# Varying a nanobody against a hotdog fold thioesterase

The target is a hotdog fold thioesterase from Nosocomiicoccus.

Target sequence: MTNLLEAFNIEIIELNKKRAVIEVDITEAMHQPFGIVHGGMNAVLIETAASLGGTENVEEGYAAGVEINVNHIRPVSSGKLTTTAVPVHIGRTTQVWTAEITNDEGKITAVGRMTLTNMK

Starting nanobody, numbered sequentially along the chain: QVQLQESGGGLVQAGGSLRLSCAASGRTRITYLTGWFRQAPGKEREFVAAISLFGGRTNYADSVKGRFTISRDNAKNTVYLQMNSLKPEDTAVYYCAADSGFRLELGADYWGQGTQVTVSS

A model of the two together, with the target as the first chain:
Amino acid sequence: MTNLLEAFNIEIIELNKKRAVIEVDITEAMHQPFGIVHGGMNAVLIETAASLGGTENVEEGYAAGVEINVNHIRPVSSGKLTTTAVPVHIGRTTQVWTAEITNDEGKITAVGRMTLTNMK
Amino acid sequence: QVQLQESGGGLVQAGGSLRLSCAASGRTRITYLTGWFRQAPGKEREFVAAISLFGGRTNYADSVKGRFTISRDNAKNTVYLQMNSLKPEDTAVYYCAADSGFRLELGADYWGQGTQVTVSS
């Protein structure tokens, strides 16, 4: 079964306990009907980056999403999107991460916050 | 999209060591975990070890903890399994596997063809 990283060719650029960076080339499959990237793709990218970074902070297991909040800031139709997630809180059972998505010009296109629960 | 090629298998006496290599090519950055499974004759394939793309996380089956070490060289896109203190029960075909999920032991989307390890008494 193809997962989201493979399906959208989302590449992991940087990943450690304090930072996750992913990158994706925008494709027509990501568009809403009038040719800009669907707002839901921002949530996909933010959850992906935060879950990867969060999982780096779990010794045996992974970090699972509990809640996501996303603000869609700037429409984008083509080019490359970069998502950068950094932690706000890394606890024994929960984590909170913030993330930003930027376009080719370095301008913010979305921001978000993700609450994760640590799973064994 | 990801191709995996194992090497380094062979015949070794009990107590000995071997190092397996798994060279990855293609779109390797779409996978989060790479690791090893093994299958002995007449048994189901079982998880051995996994390592994350940048090496921050490792996971081992209980049966190999303390004896096997997984590592990687990202410049060569290669994952290694150092197998020490080998036992006859480690005899199996060893498969490299890669996946974008967080739990390699649950299965993988990409597989190598396998390399035989035989541990004699």
């Amino acid at each position: 079964m193809t997962n989201l990283l493979e399906a959208f060719n989302i590449e992991i650029i940087e990943l450690n306990k304090k930072r996750a960076v992913i990158e994706v080339d925008i494709t027509e499959a990501m568009h809403q009907p009038f040719g800009i990237v669907h707002g839901g793709m921002n949530a996909v990218l933010i959850e992906t980056a935060a879950s990867l970074g969060g999982t780096e902070n779990v010794e045996e297991g992974y970090a699972a999403g509990v809640e996501i909040n996303v603000n869609h800031i700037r429409p984008v139709s083509s080019g490359k999107l970069t998502t950068t997630a950094v932690p706000v809180h890394i606890g024994r059972t929960t984590q909170v991460w913030t993330a930003e998505i930027t376009n080719d010009e370095g301008k913010i296109t979305a921001v978000g916050r993700m609450t994760l629960t640590n799973m064994k | 999209q990801v191709q995996l090629q194992e090497s380094g298998g062979g015949l070794v006496q009990a107590g000995g060591s071997l190092r397996l290599s798994c060279a990855a090519s293609g779109r390797t950055r779409i996978t989060y975990l790479t690791g090893w499974f093994r299958q002995a004759p007449g048994k189901e394939r079982e998880f051995v070890a996994a390592i994350s793309l940048f090496g921050g996380r490792t996971n081992y089956a209980d049966s190999v903890k303390g004896r096997f070490t997984i590592s990687r060289d990202n410049a060569k896109n290669t994952v290694y399994l150092q197998m020490n203190s080998l036992k006859p029960e480690d005899t199996a075909v060893y498969y490299c596997a890669a996946d974008s999920g967080f739990r390699l032991e649950l299965g993988a989307d990409y597989w190598g063809q396998g390399t035989q390890v035989t541990v004699s008494s």

All structures and effects described here come from computation, and none has been checked by experiment.

## F54I, G56K and R103Q

The nanobody's Phe54 rests on target Ile13, Glu14 and Leu15, its Gly56 grazes target Glu56, and its Arg103 lies against target Tyr62. What do F54I, G56K and R103Q do together?

Prediction: They strongly destabilize the modelled complex, so the starting design remains the current lead. No reliable binding pose emerges. Losing the aromatic ring may matter, but the three effects cannot be separated.

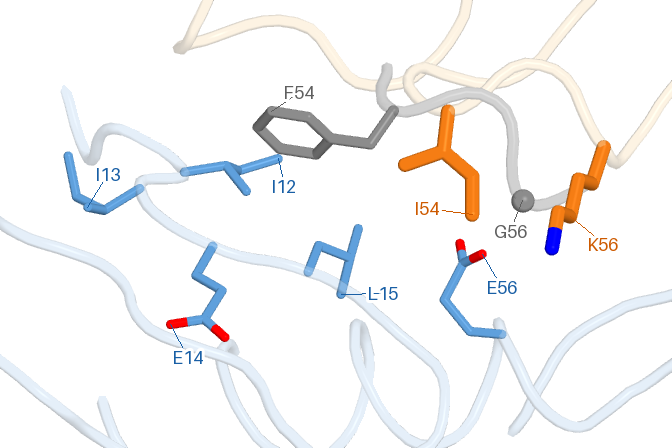
F54I and G56K beside target Ile12 to Leu15 and Glu56, with old side chains gray, new ones orange and target residues blue. In every panel, a dashed line is a polar contact in that particular model; the discussion ignores those that don't recur across predictions.

## Y32T, S100L and F102L

Binder Tyr32 touches target Ile12, Leu15, Leu52 and Thr55 and hydrogen-bonds to Glu56. Binder Ser100 bonds to target Asn3 and touches Leu5, while binder Phe102 covers target Ser51, Leu52, Thr55 and Tyr62. How do Y32T, S100L and F102L fare?

Prediction: This variant is expected to destabilize the complex greatly, and it cannot be placed with confidence. Removing both rings could leave the patch around target Leu52 poorly covered, though Leu100 may also contribute.

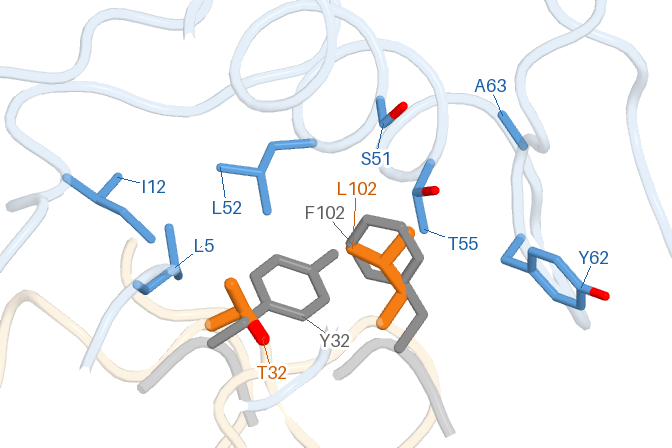
F102L and Y32T near target Ile12, Leu52, Thr55 and Tyr62.

## R29Y

In the binder's CDR1 loop, Arg29 lies against target Glu11 and forms a backbone-to-backbone hydrogen bond with Ile12. What happens with R29Y?

Prediction: Marked destabilization is predicted, with no dependable pose. Tyrosine offers the same backbone groups, so the likely loss is arginine's flexible, positive side chain beside the acidic Glu11.

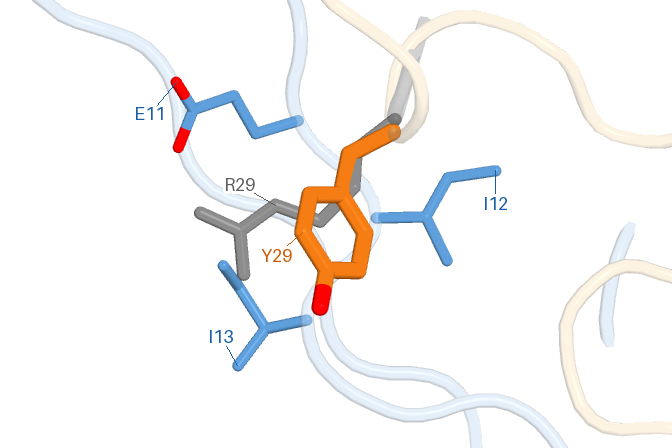
R29Y beside target Glu11, Ile12 and Ile13.

## S100G

Ser100, in the binder's CDR3, hydrogen-bonds to target Asn3 and sits against Leu5. What follows when S100G removes its side chain?

Prediction: The substitution is predicted to stabilize the complex, and this variant becomes the current lead. Gly100 only brushes target Asn3, Leu5 and Glu6, so its contacts do not explain the gain. Glycine's small size or backbone freedom may let the loop settle more comfortably.

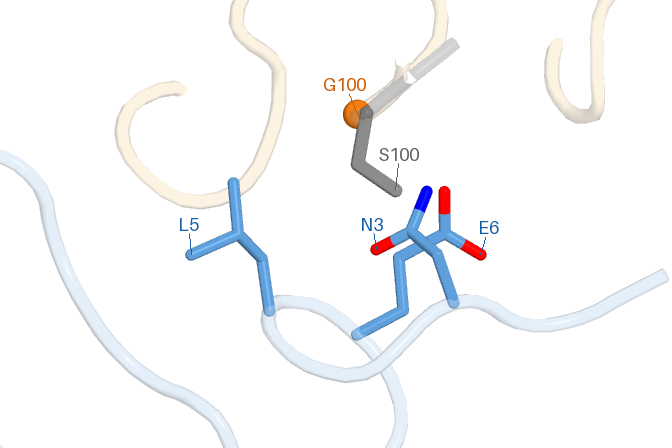
S100G next to target Asn3, Leu5 and Glu6.

## I30T

Binder Ile30, in CDR1, leans on target Glu6 and Asn9. How does the smaller, more polar side chain of I30T compare?

Prediction: It destabilizes the modelled complex relative to the current lead. Thr30 keeps Asn9 but loses Glu6, and binder Asp109 also stops packing against that glutamate. Thinner packing there is a plausible cause.

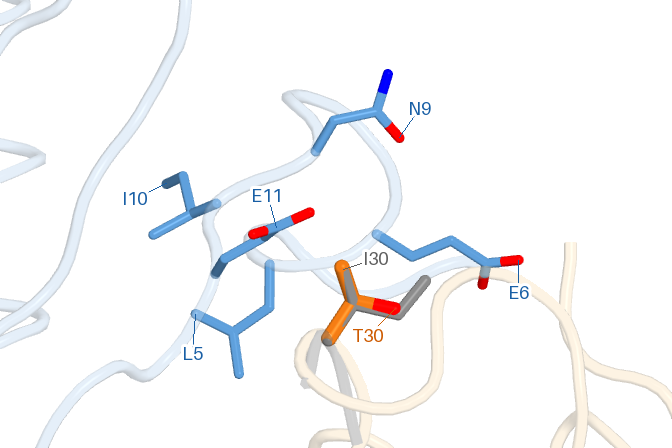
I30T among target Leu5, Glu6 and Asn9.

## R27H, R29Y and D109Q

Binder Arg27 touches target Asn9. In the current lead, binder Arg29 contacts target Glu11 and bonds to the backbone of Ile12 and Ile13. Binder Asp109 bonds to target Met1's backbone and sits against the similarly charged Glu6. What comes of R27H, R29Y and D109Q?

Prediction: The complex is predicted to be much less stable, and no convincing pose appears. R29Y was damaging alone and could be enough to account for this.

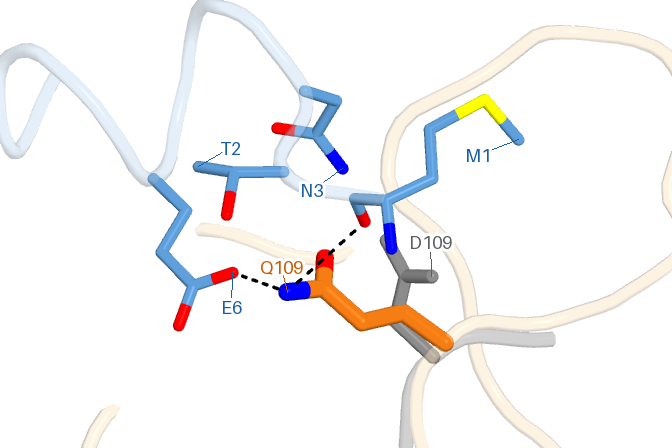
D109Q near target Met1, Thr2, Asn3 and Glu6.

## R29E

Binder Arg29 runs along the target strand from Glu11 to Ile13. What does reversing its charge with R29E do?

Prediction: The reversal severely destabilizes the computed complex, leaving its arrangement uncertain. Glutamate probably repels Glu11 and, like tyrosine, cannot reproduce arginine's combination of positive charge and hydrogen-bond donors.

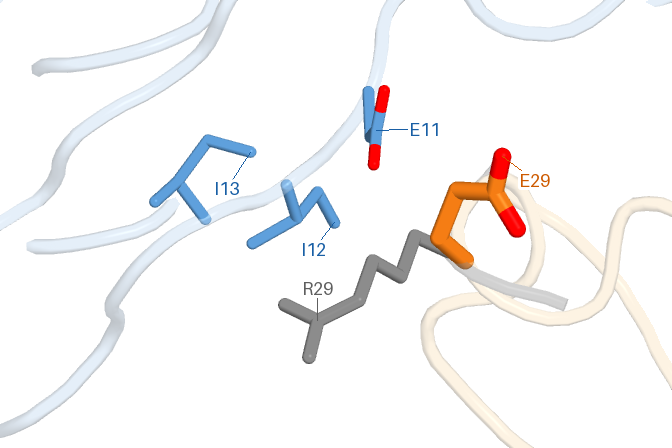
R29E alongside target Glu11, Ile12 and Ile13.

## R29I, G101N and D109I

On the binder, Arg29 holds that same strand, Gly101 skims target Asn3, and Asp109 meets target Met1 and Glu6. Where do R29I, G101N and D109I lead?

Prediction: A large loss of stability is expected, without a trustworthy pose to inspect. This fits a need for arginine at position 29, although the other substitutions may share responsibility.

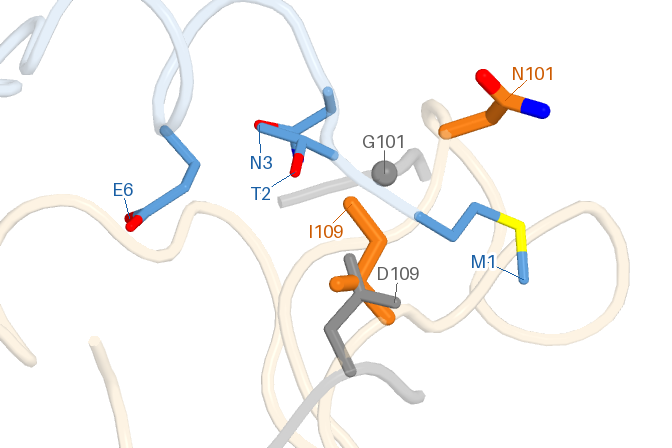
D109I and G101N by target Met1, Thr2, Asn3 and Glu6.

## S52N, F102W and D109R

Binder Ser52 just reaches target Glu56, binder Phe102 covers target Ser51, Leu52, Thr55 and Tyr62, and binder Asp109 adjoins target Met1 and Glu6. What is the effect of S52N, F102W and D109R?

Prediction: Together they are predicted to destabilize the complex substantially. Asn52 gains a hydrogen bond to Glu56, and Arg109 bonds to target Thr2 and forms a salt bridge with Glu6. However, Trp102 loses Tyr62, and binder Tyr32 loses Thr55. The bulkier ring may disrupt packing that the new polar contacts cannot replace, but no variant tests it alone.

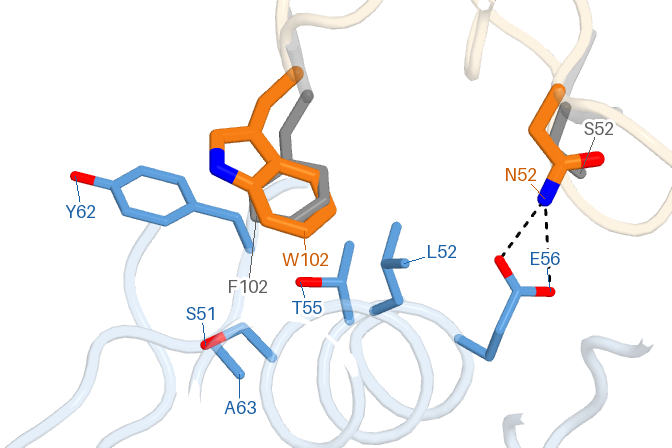
F102W and S52N with target Ser51, Leu52, Thr55, Glu56 and Tyr62.

## G100D

Binder Gly100 makes only glancing contact with target Asn3, Leu5 and Glu6. How does the site respond to G100D?

Prediction: Computed stability falls sharply, and no pose is well supported. Aspartate may crowd the loop while bringing negative charge near Glu6.

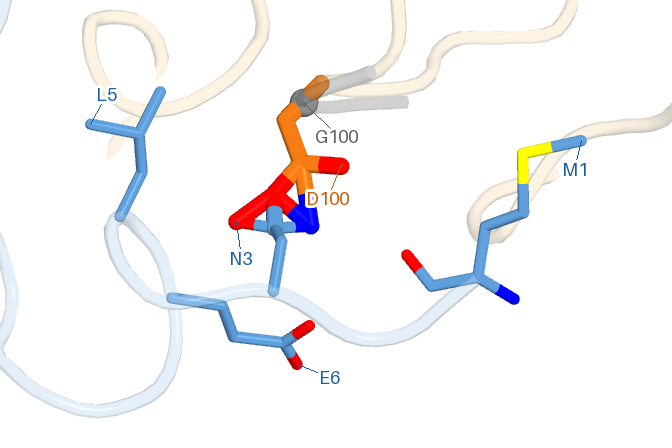
G100D near target Met1, Asn3, Leu5 and Glu6.

## G56Q

Gly56, in the binder's CDR2, scarcely meets target Glu56. Does adding a side chain through G56Q matter?

Prediction: Modelled stability is essentially unchanged, and the current lead stays. Gln56 reaches target Asn16, but that contact may only offset the cost of ordering a flexible side chain.

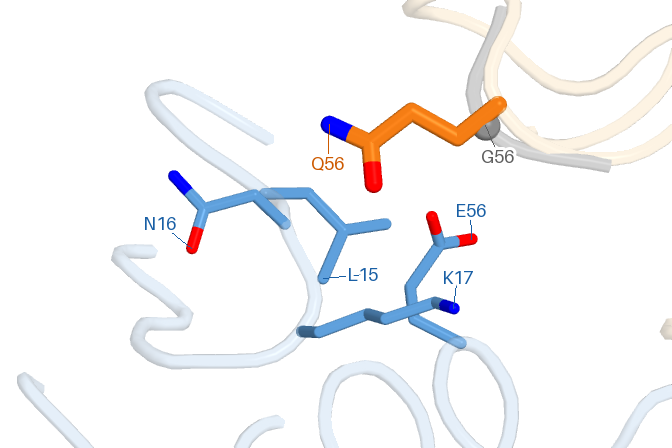
G56Q with target Leu15, Asn16, Lys17 and Glu56.

## S52T

Binder Ser52 also lies at the edge of target Glu56. What does the extra methyl group of S52T bring?

Prediction: It is expected to leave the complex about as stable as before, and it is not kept. Thr52 still only grazes Glu56, while binder Arg29 adds packing against target Ile12. The methyl group seems merely tolerated.

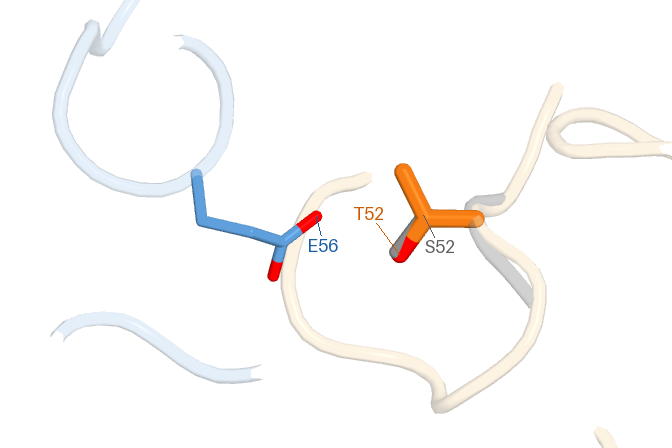
S52T beside target Glu56.

## I30T, L53I and D109S

Binder Ile30 touches target Glu6 and Asn9, binder Leu53 rests on target Ile12, and binder Asp109 bonds to target Met1 close to Glu6. How do I30T, L53I and D109S combine?

Prediction: The trio is predicted to stabilize the complex and joins S100G in the current lead. Thr30 contacts target Leu5 and Asn9, Ile53 stays on Ile12, and binder Ser52 gains a hydrogen bond to target Glu56. Ser109 keeps the Met1 backbone bond without putting a negative charge beside Glu6.

Relief of that repulsion is a reasonable explanation, though D109S is never tested alone. Since I30T was unfavorable by itself, its companions may outweigh it or change how it fits.

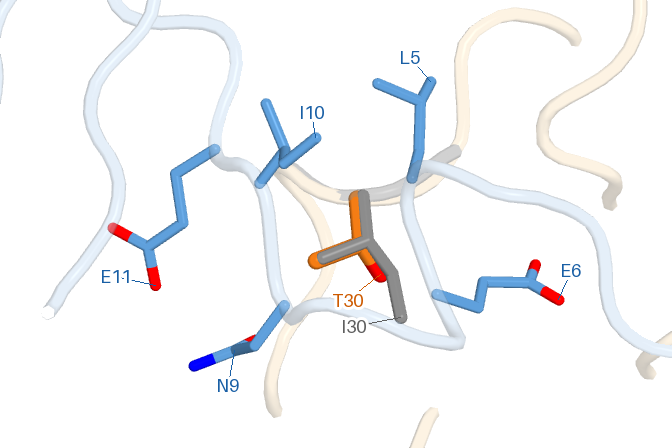
I30T with target Leu5, Glu6, Asn9, Ile10 and Glu11.

## R57K

Binder Arg57, in CDR2, hydrogen-bonds to the backbone of target Thr55, Val58 and Gly61 and lies against Thr55 and Glu56. What changes with R57K?

Prediction: Lysine stabilizes the modelled complex and is carried into the current lead. It preserves those contacts, and the backbone of binder Gly56 gains a hydrogen bond to target Lys17. Its compact charged tip may fit better among the carbonyls where the target helix ends.

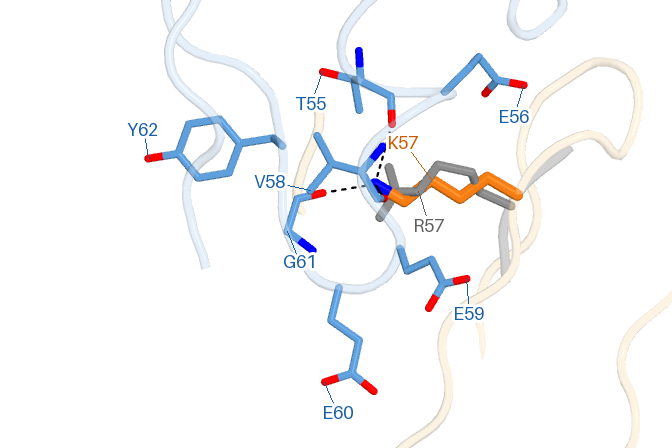
R57K among target Thr55, Glu56, Val58 and Gly61.

## F54L, G100L and L106I

Binder Phe54 spans target Ile12 to Leu15, binder Gly100 brushes target Asn3 and Leu5, and binder Leu106 has no consistent target contact. What results from F54L, G100L and L106I?

Prediction: The variant is predicted to destabilize the complex considerably and is dropped. Leu54 hardly reaches Leu15, Leu100 settles against Leu5, and Ile106 remains without a steady partner. The binder's hydrogen bonds to target Lys17 and Met1 disappear. Both lost ring packing and added bulk at position 100 could contribute.

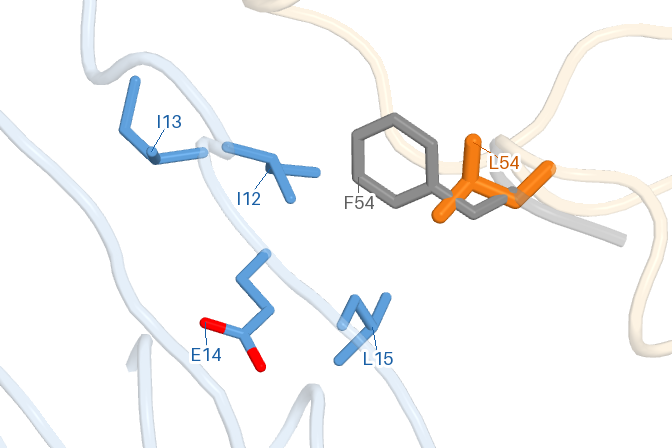
F54L against target Ile12, Ile13, Glu14 and Leu15.

## What this target wants from a binder

The best design carries I30T, L53I, R57K, S100G and D109S. It is predicted to form a far more stable complex than the starting nanobody, with a confidently modelled interface.

Final sequence: QVQLQESGGGLVQAGGSLRLSCAASGRTRTTYLTGWFRQAPGKEREFVAAISIFGGKTNYADSVKGRFTISRDNAKNTVYLQMNSLKPEDTAVYYCAADGGFRLELGASYWGQGTQVTVSS

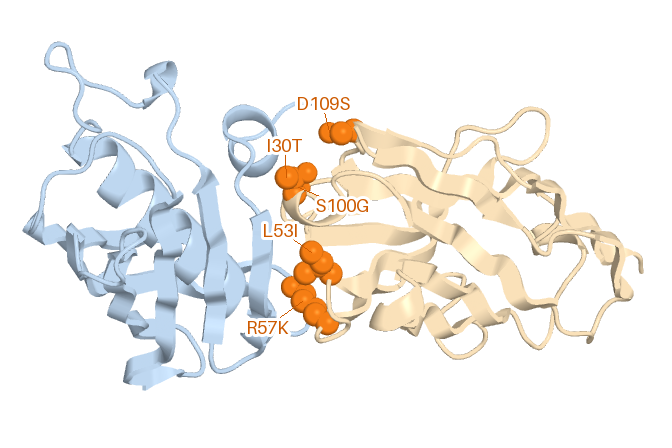
The final complex, with the target pale blue, the binder pale orange and side chains that differ from the start as orange spheres.

The predictions favor a binder with Arg29 along the target's Glu11 strand and Lys57 against the backbone of target Thr55, Val58 and Gly61. The binder's aromatic Tyr32, Phe54 and Phe102 cover the surface around target Ile12, Leu15, Leu52 and Tyr62, helped by an aliphatic residue at position 53. Every variant that alters those rings fares much worse, though always alongside other substitutions.

Near the target's N-terminus, the predictions favor glycine at binder position 100 and, less certainly, a small neutral hydrogen-bonding residue at 109. Binder positions 52 and 56 tolerate threonine and glutamine, respectively, without clear benefit. The predictions argue against replacing Arg29, placing aspartate at 100, or giving up aromatic packing in exchange for extra polar contacts.